# Fitting a nanobody to a helical face of a BON domain

A hydrophobic patch bordered by charges of both signs poses a double problem. A binder has to cover the nonpolar side chains closely while giving the nearby charged groups either a partner or access to water. The site studied here, a mostly helical face of a BON domain-containing protein from Planctomycetota, was of this kind.

Target sequence: MQEESQSTDLCDRVQASLDRIVDISDFVCEQMSEGHVTISGRVASREESLMCGITARVIPGVSRVVNRIKARRQR

Starting nanobody sequence: QVQLQESGGGLVQPGGSLRLSCAASGSTFRIGVMGWYRQAPGKQRELVAAIASSGLTNYADSVKGRFTISRDNAKNTVYLQMNSLKPEDTAVYYCTAVLVEDREEYWGQGTQVTVSS

The predicted pose of the binder on its target:
Amino acid sequence: MQEESQSTDLCDRVQASLDRIVDISDFVCEQMSEGHVTISGRVASREESLMCGITARVIPGVSRVVNRIKARRQR
Amino acid sequence: QVQLQESGGGLVQPGGSLRLSCAASGSTFRIGVMGWYRQAPGKQRELVAAIASSGLTNYADSVKGRFTISRDNAKNTVYLQMNSLKPEDTAVYYCTAVLVEDREEYWGQGTQVTVSS
Repeated sequence: MQEESQSTDLCDRVQASLDRIVDISDFVCEQMSEGHVTISGRVASREESLMCGITARVIPGVSRVVNRIKARRQR
Repeated sequence: QVQLQESGGGLVQPGGSLRLSCAASGSTFRIGVMGWYRQAPGKQRELVAAIASSGLTNYADSVKGRFTISRDNAKNTVYLQMNSLKPEDTAVYYCTAVLVEDREEYWGQGTQVTVSS
């Protein structure tokens, strides 16, 4: 289906954008529906996770983000 | 709860500069990320710049080299220095803050920036 092709491209753009700002281990992006993505993985701090969420929300084609990225460091 | 108060908007000629400020007030809180969005009529809201309490920054490609975000953690205040302004920068600019504890995002009411001859 054409939507599956578009969802693959969307998550590729999300990953590329986030890799420019943070180091994310075990990154996964899943498109749940048109424009709605769930992102997960591990980053060094909670602030990095928060930055990922607000950055992903404004990537062209994204309208909703479920941010499940966890911080490795408790502080 | 957090209240955000923006200031510094206005009318400016192309090539000019403006500095936006946004102070966070309210109950005791830790703000992990502060930033600025903008929205022009008929367009989607876009992230202009964001800065984490660690100093990590993210800028929209359209403003890199012209805008600088900074924050004063002691004052819970974020600043956006906007240089070399263009008509395309005309928008309502909204301050935003994301708290560490609850991941909740707070928004200001917006300040108008108009770049016109």

Numbering was sequential along each chain and followed no antibody scheme. Target Ile21, Leu50, Met51, Ile54 and Val58 formed the patch, with Arg46 and Glu47 at one end of the main helix and Arg57 toward the other. The starting nanobody met this surface with its three binding loops (CDR1, CDR2 and CDR3) and framework residues Tyr37 and Leu47.

All structures and effects on binding were computed, and none was measured. Each round modified the parent, meaning the best design up to that point, and its changes were carried forward only if predicted binding became stronger.

## 1. Ala52Arg

Ala52Arg in CDR2 made predicted binding much weaker. The alanine had only grazed target Glu47 and Met51, and with arginine there the nanobody could not be placed reliably. Although arginine might have paired with Glu47, the position probably offered too little room for so long a side chain.

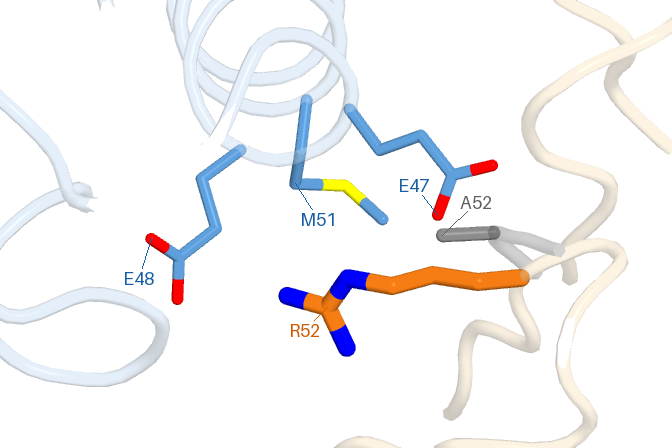
Ala52Arg near target Glu47, Glu48 and Met51, with the old side chain gray, the new one orange and target residues blue. Throughout, dashed lines are the polar contacts of just the one model drawn; only those that persist from model to model count as bonds in the text.

## 2. Asn58Asp

Predicted binding was weaker with Asn58Asp in CDR2. Asparagine had hydrogen-bonded to target Thr55 while resting against Ile21 and Met51. Aspartate kept the hydrogen bond but lost the packing. The two side chains are nearly the same shape, so the likely cost was placing a full negative charge beside nonpolar groups.

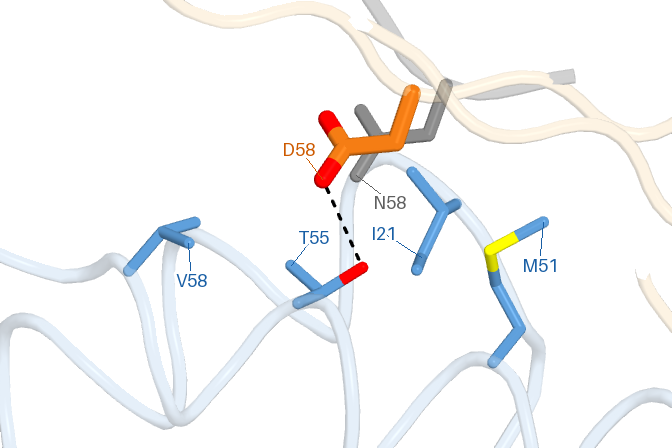
Asn58Asp with target Ile21, Met51, Thr55 and Val58.

## 3. Glu105Lys

Reversing a CDR3 charge with Glu105Lys left predicted binding far weaker. Glutamate had formed a salt bridge with target Arg57, whereas the lysine variant gave no dependable complex. The change presumably replaced an attraction with a repulsion between two positive groups.

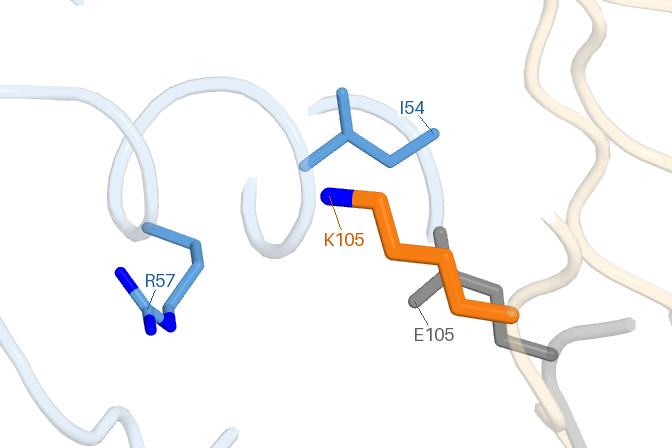
Glu105Lys beside target Ile54 and Arg57.

## 4. Gly32Trp

Gly32Trp in CDR1 gave much weaker predicted binding. Glycine had lain just within reach of target Glu47 and Leu50, and the tryptophan variant had no well-defined binding arrangement. Sparse contact need not mean spare room: the ring may have crowded the helix, or the loop may have needed glycine's backbone freedom.

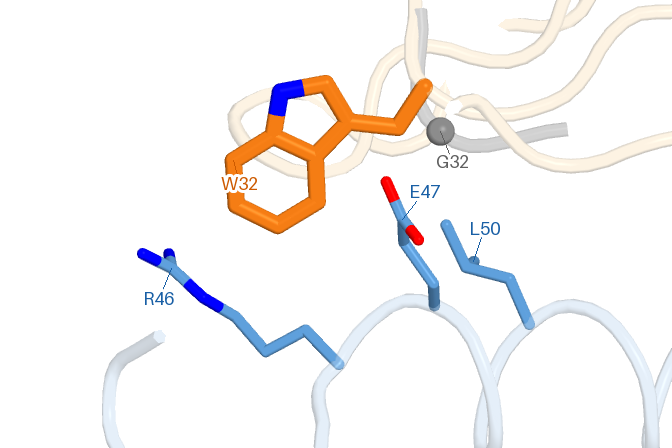
Gly32Trp facing target Arg46, Glu47 and Leu50.

## 5. Gly32Phe and Val100Asp

With Gly32Phe in CDR1 and Val100Asp in CDR3, predicted binding was far weaker. Valine had leaned on target Arg46 and hydrogen-bonded to it through the backbone, while glycine had sat near Glu47 and Leu50. No trustworthy complex emerged for the variant. The ring at position 32 may have repeated the problem of round 4, and aspartate may have been repelled by target Glu47, but the effects could not be separated.

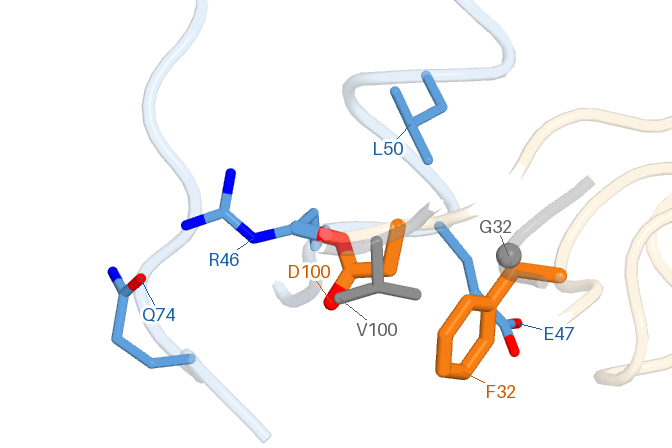
Gly32Phe and Val100Asp with target Arg46, Glu47 and Leu50.

## 6. Val98Ile and Val100Leu

Val98Ile and Val100Leu, both in CDR3, made predicted binding stronger, and this variant became the parent. Ile98 kept the valine's contact with target Leu50 and also reached Ile54. Leu100 retained the packing and backbone hydrogen bond to target Arg46 and added packing against Glu47. Elsewhere, binder Tyr37 lost its contact with target Val58.

Each side chain grew by a single carbon, which plausibly filled small gaps along the helix without adding charge. The gain belonged to the pair, since neither change was tried alone.

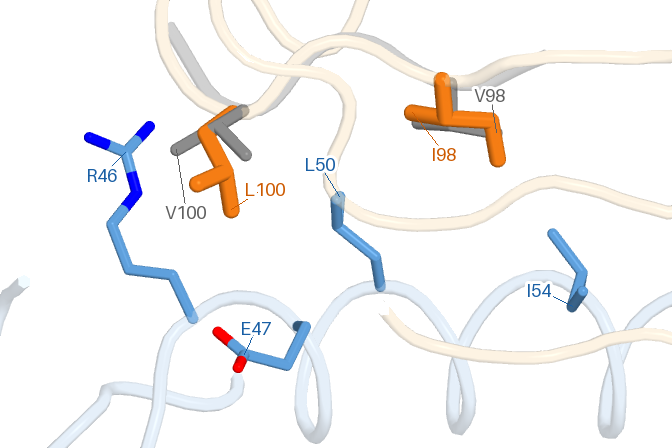
Val98Ile and Val100Leu against target Arg46, Glu47, Leu50 and Ile54.

## 7. Ser53Gly and Leu56Trp

The CDR2 pair Ser53Gly and Leu56Trp was predicted to bind more weakly than the new parent. Glycine gave up the serine's hydrogen bond to target Glu47, while tryptophan kept the leucine's contact with Met51 and extended to Ile21. Binder Ala50 shifted from target Met51 to Ile54, and binder Glu101 and Arg103 gained hydrogen bonds to target Arg46 and Asn67, respectively. These additions apparently did not repay the lost serine bond or the altered fit.

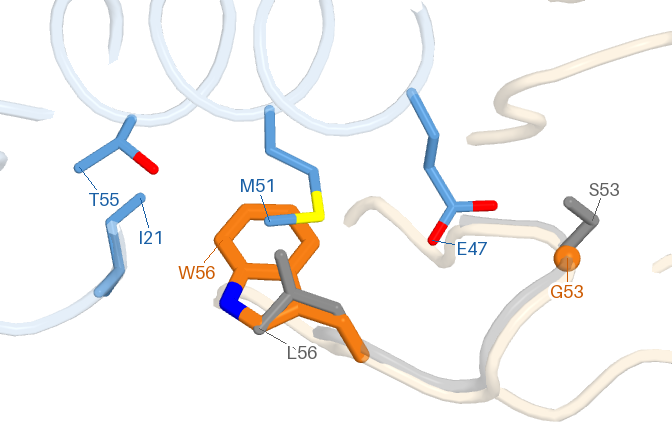
Ser53Gly and Leu56Trp near target Ile21, Glu47, Met51 and Thr55, with the old binder superimposed on the new pose.

## 8. Ser53Tyr and Asn58His

Combining Ser53Tyr with Asn58His in CDR2 weakened predicted binding. Tyrosine only brushed target Glu47, where serine had made a hydrogen bond. Histidine lay against target Thr55 but lacked the asparagine's hydrogen bond to it and its contact with Ile21. Binder Glu101 gained a backbone hydrogen bond to target Arg46. Both rings can form hydrogen bonds, but their geometry seemed less suitable here, and either could have caused the decline.

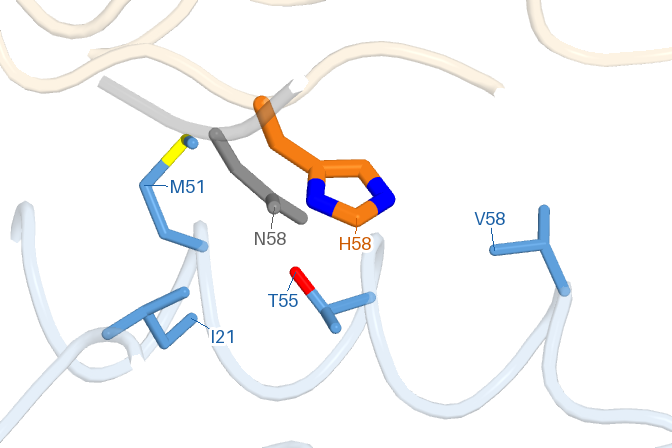
Asn58His among target Ile21, Met51, Thr55 and Val58.

## 9. Ala50Gly

Predicted binding became weaker when Ala50Gly removed a methyl group from CDR2. Alanine had packed against target Met51, which glycine hardly reached. Binder Tyr37 regained its contact with target Val58, but that did not compensate. The methyl probably helped bury the methionine, and glycine may also have loosened the backbone.

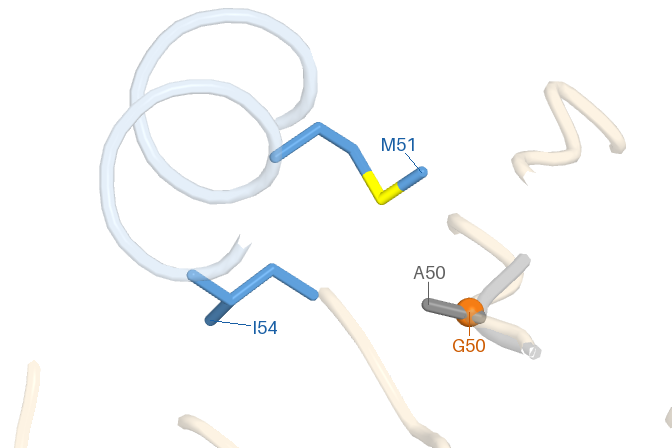
Ala50Gly next to target Met51 and Ile54.

## 10. Gly32Ser and Ser53Phe

Gly32Ser in CDR1 and Ser53Phe in CDR2 together produced much weaker predicted binding. Ser32, like the glycine, scarcely met target Glu47 and Leu50. Phe53 had no hydroxyl to offer Glu47 and hydrogen-bonded to it through the backbone instead, while binder Leu100 lost its packing on that glutamate. A poorer fit around Glu47 was a reasonable explanation, though it could not be assigned to one change.

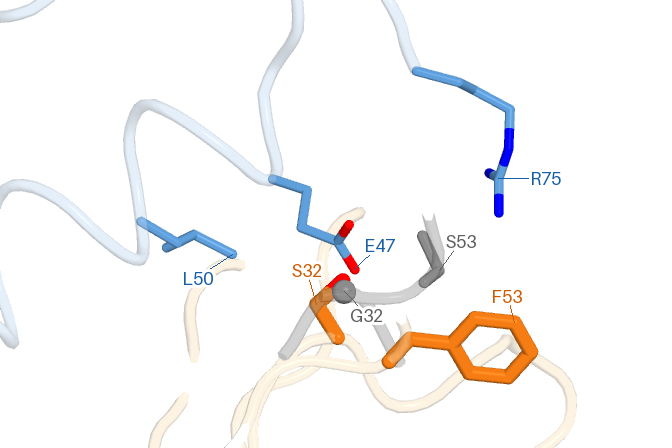
Gly32Ser and Ser53Phe with target Glu47, Leu50 and Arg75.

## 11. Arg103Met

The CDR3 change Arg103Met led to weaker predicted binding. Arginine had hydrogen-bonded to target Ser49 and lain against Leu50. Methionine kept the Leu50 contact and added one with Arg46, and binder Ala52 now touched target Met51, but the hydrogen bond was gone. Extra nonpolar contact seemed a poor exchange for arginine's polar tip at this edge of the site.

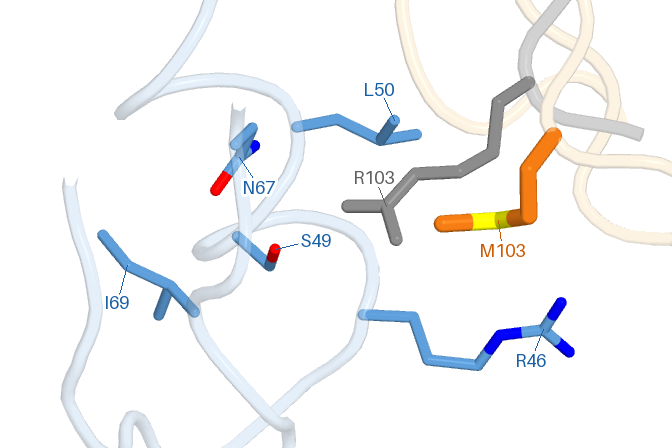
Arg103Met near target Arg46, Ser49, Leu50 and Asn67.

## 12. Val33Arg

Binding was predicted to be far weaker after Val33Arg in CDR1. Valine had nestled against target Leu50 and Ile54, in the middle of the hydrophobic patch. The arginine variant could not be positioned with any certainty, most likely because a long, charged side chain would have had to be buried among nonpolar ones.

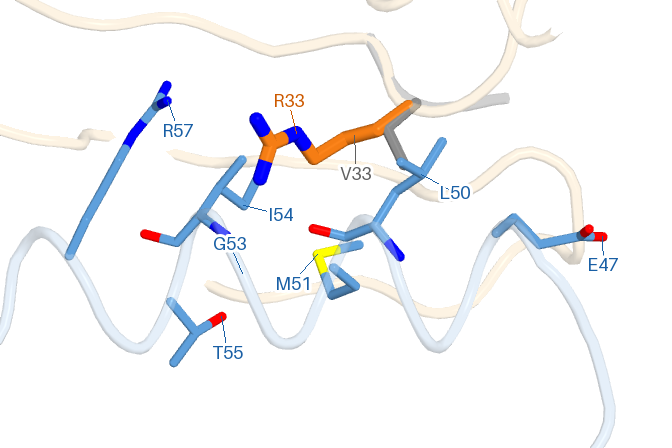
Val33Arg overlaid on the earlier design's pose, with target Leu50, Met51, Ile54 and their neighbours.

## 13. Leu100Phe

Leu100Phe in CDR3 resulted in weaker predicted binding. Phenylalanine preserved the leucine's packing on target Arg46 and Glu47 and its backbone hydrogen bond to Arg46. Farther away, binder Asp61 gained a salt bridge with target Arg20, and binder Tyr37 lost a hydrogen bond to target Arg57. The local contacts did not explain the result, although the distant ones suggested that the ring had shifted the nanobody.

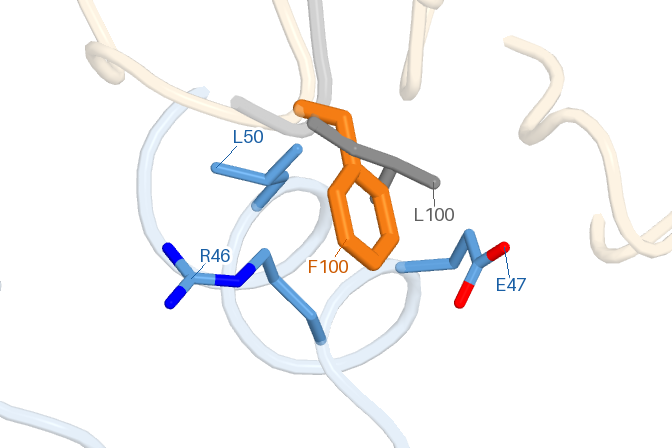
Leu100Phe against target Arg46, Glu47 and Leu50.

## 14. Leu100Gln

At the same position, Leu100Gln made predicted binding much weaker. Glutamine kept the backbone hydrogen bond to target Arg46 and added a hydrogen bond to Glu47, but lost the leucine's packing against both. Binder Leu56 also picked up a contact with target Glu48. Arginine and glutamate have nonpolar stems, and covering these appeared to be worth more than a hydrogen bond that had to compete with water.

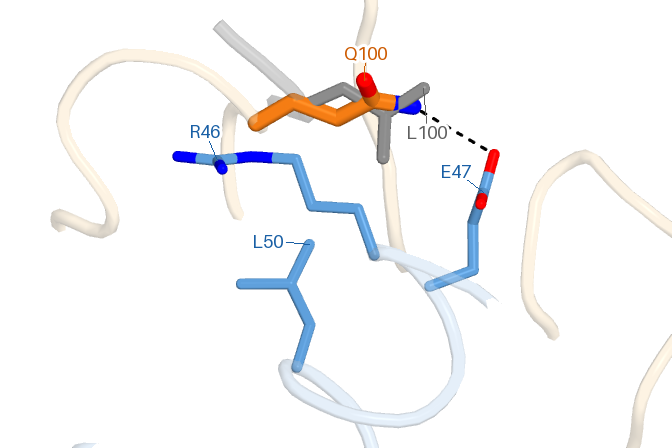
Leu100Gln alongside target Arg46, Glu47 and Leu50.

## 15. Gly32Arg and Ser54Gln

Gly32Arg in CDR1, paired with Ser54Gln in CDR2, gave far weaker predicted binding. Both original residues had made only glancing contact with target Glu47, as had the glycine with Leu50, and the variant yielded no reliable complex. Round 4 made the loss of glycine the likelier cause, but a contribution from Gln54 could not be excluded.

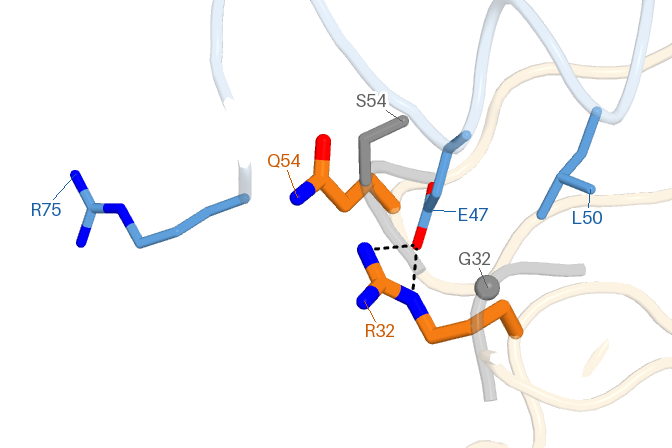
Gly32Arg and Ser54Gln near target Glu47, Leu50 and Arg75.

## 16. Asp102Thr

Predicted binding was stronger with Asp102Thr in CDR3, and the change was kept. Neither aspartate nor threonine made a persistent contact with the target, and binder Leu100 lost its backbone hydrogen bond to target Arg46. The contacts therefore did not account for the gain. Removing a charge or adding a branched side chain may have altered the loop's preferred shape, but that remained conjecture.

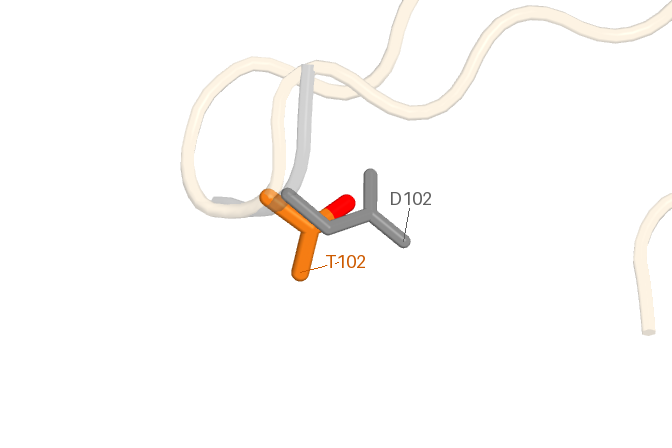
Asp102Thr, with no target residue close enough to be drawn.

## The resulting design

The best design carried Val98Ile, Val100Leu and Asp102Thr, all in CDR3. Its predicted binding was much stronger than that of the starting nanobody, although confidence in the modelled interface was only moderate.

Final sequence: QVQLQESGGGLVQPGGSLRLSCAASGSTFRIGVMGWYRQAPGKQRELVAAIASSGLTNYADSVKGRFTISRDNAKNTVYLQMNSLKPEDTAVYYCTAILLETREEYWGQGTQVTVSS

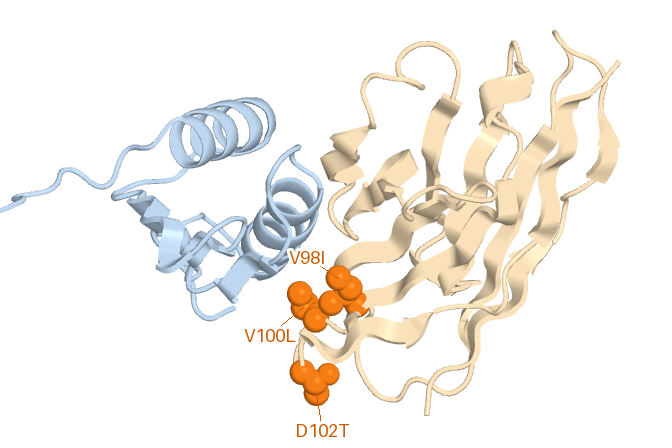
The whole final complex, with the target pale blue, the binder pale orange and the side chains that differ from the start as orange spheres.

## What this target wanted from a binder

The predictions favored compact nonpolar side chains over the central patch. Binder Val33 and Ile98 covered target Leu50 and Ile54, binder Ala50 and Leu56 met target Met51, and framework Leu47 lay against target Ile54 and Val58. At binder position 100, leucine suited target Arg46 and Glu47 better than an aromatic ring or an amide did.

Around that core, they favored keeping the existing polar partners: binder Glu105 for target Arg57, and a neutral Asn58 for target Thr55. Binder Ser53 also seemed well matched to target Glu47, though it was never changed alone. Arginine was preferred to methionine at binder position 103, but its hydrogen bond to target Ser49 was absent from the final model, leaving the reason uncertain.

The predictions argued against arginine at binder positions 33 and 52, a positive charge facing target Arg57, and trimming binder Ala50. Every variant that replaced binder Gly32 also fared much worse, although only tryptophan was tested alone. Overall, they favored slightly larger aliphatic side chains in CDR3 where packing already existed, along with threonine over aspartate at position 102, outside the direct interface.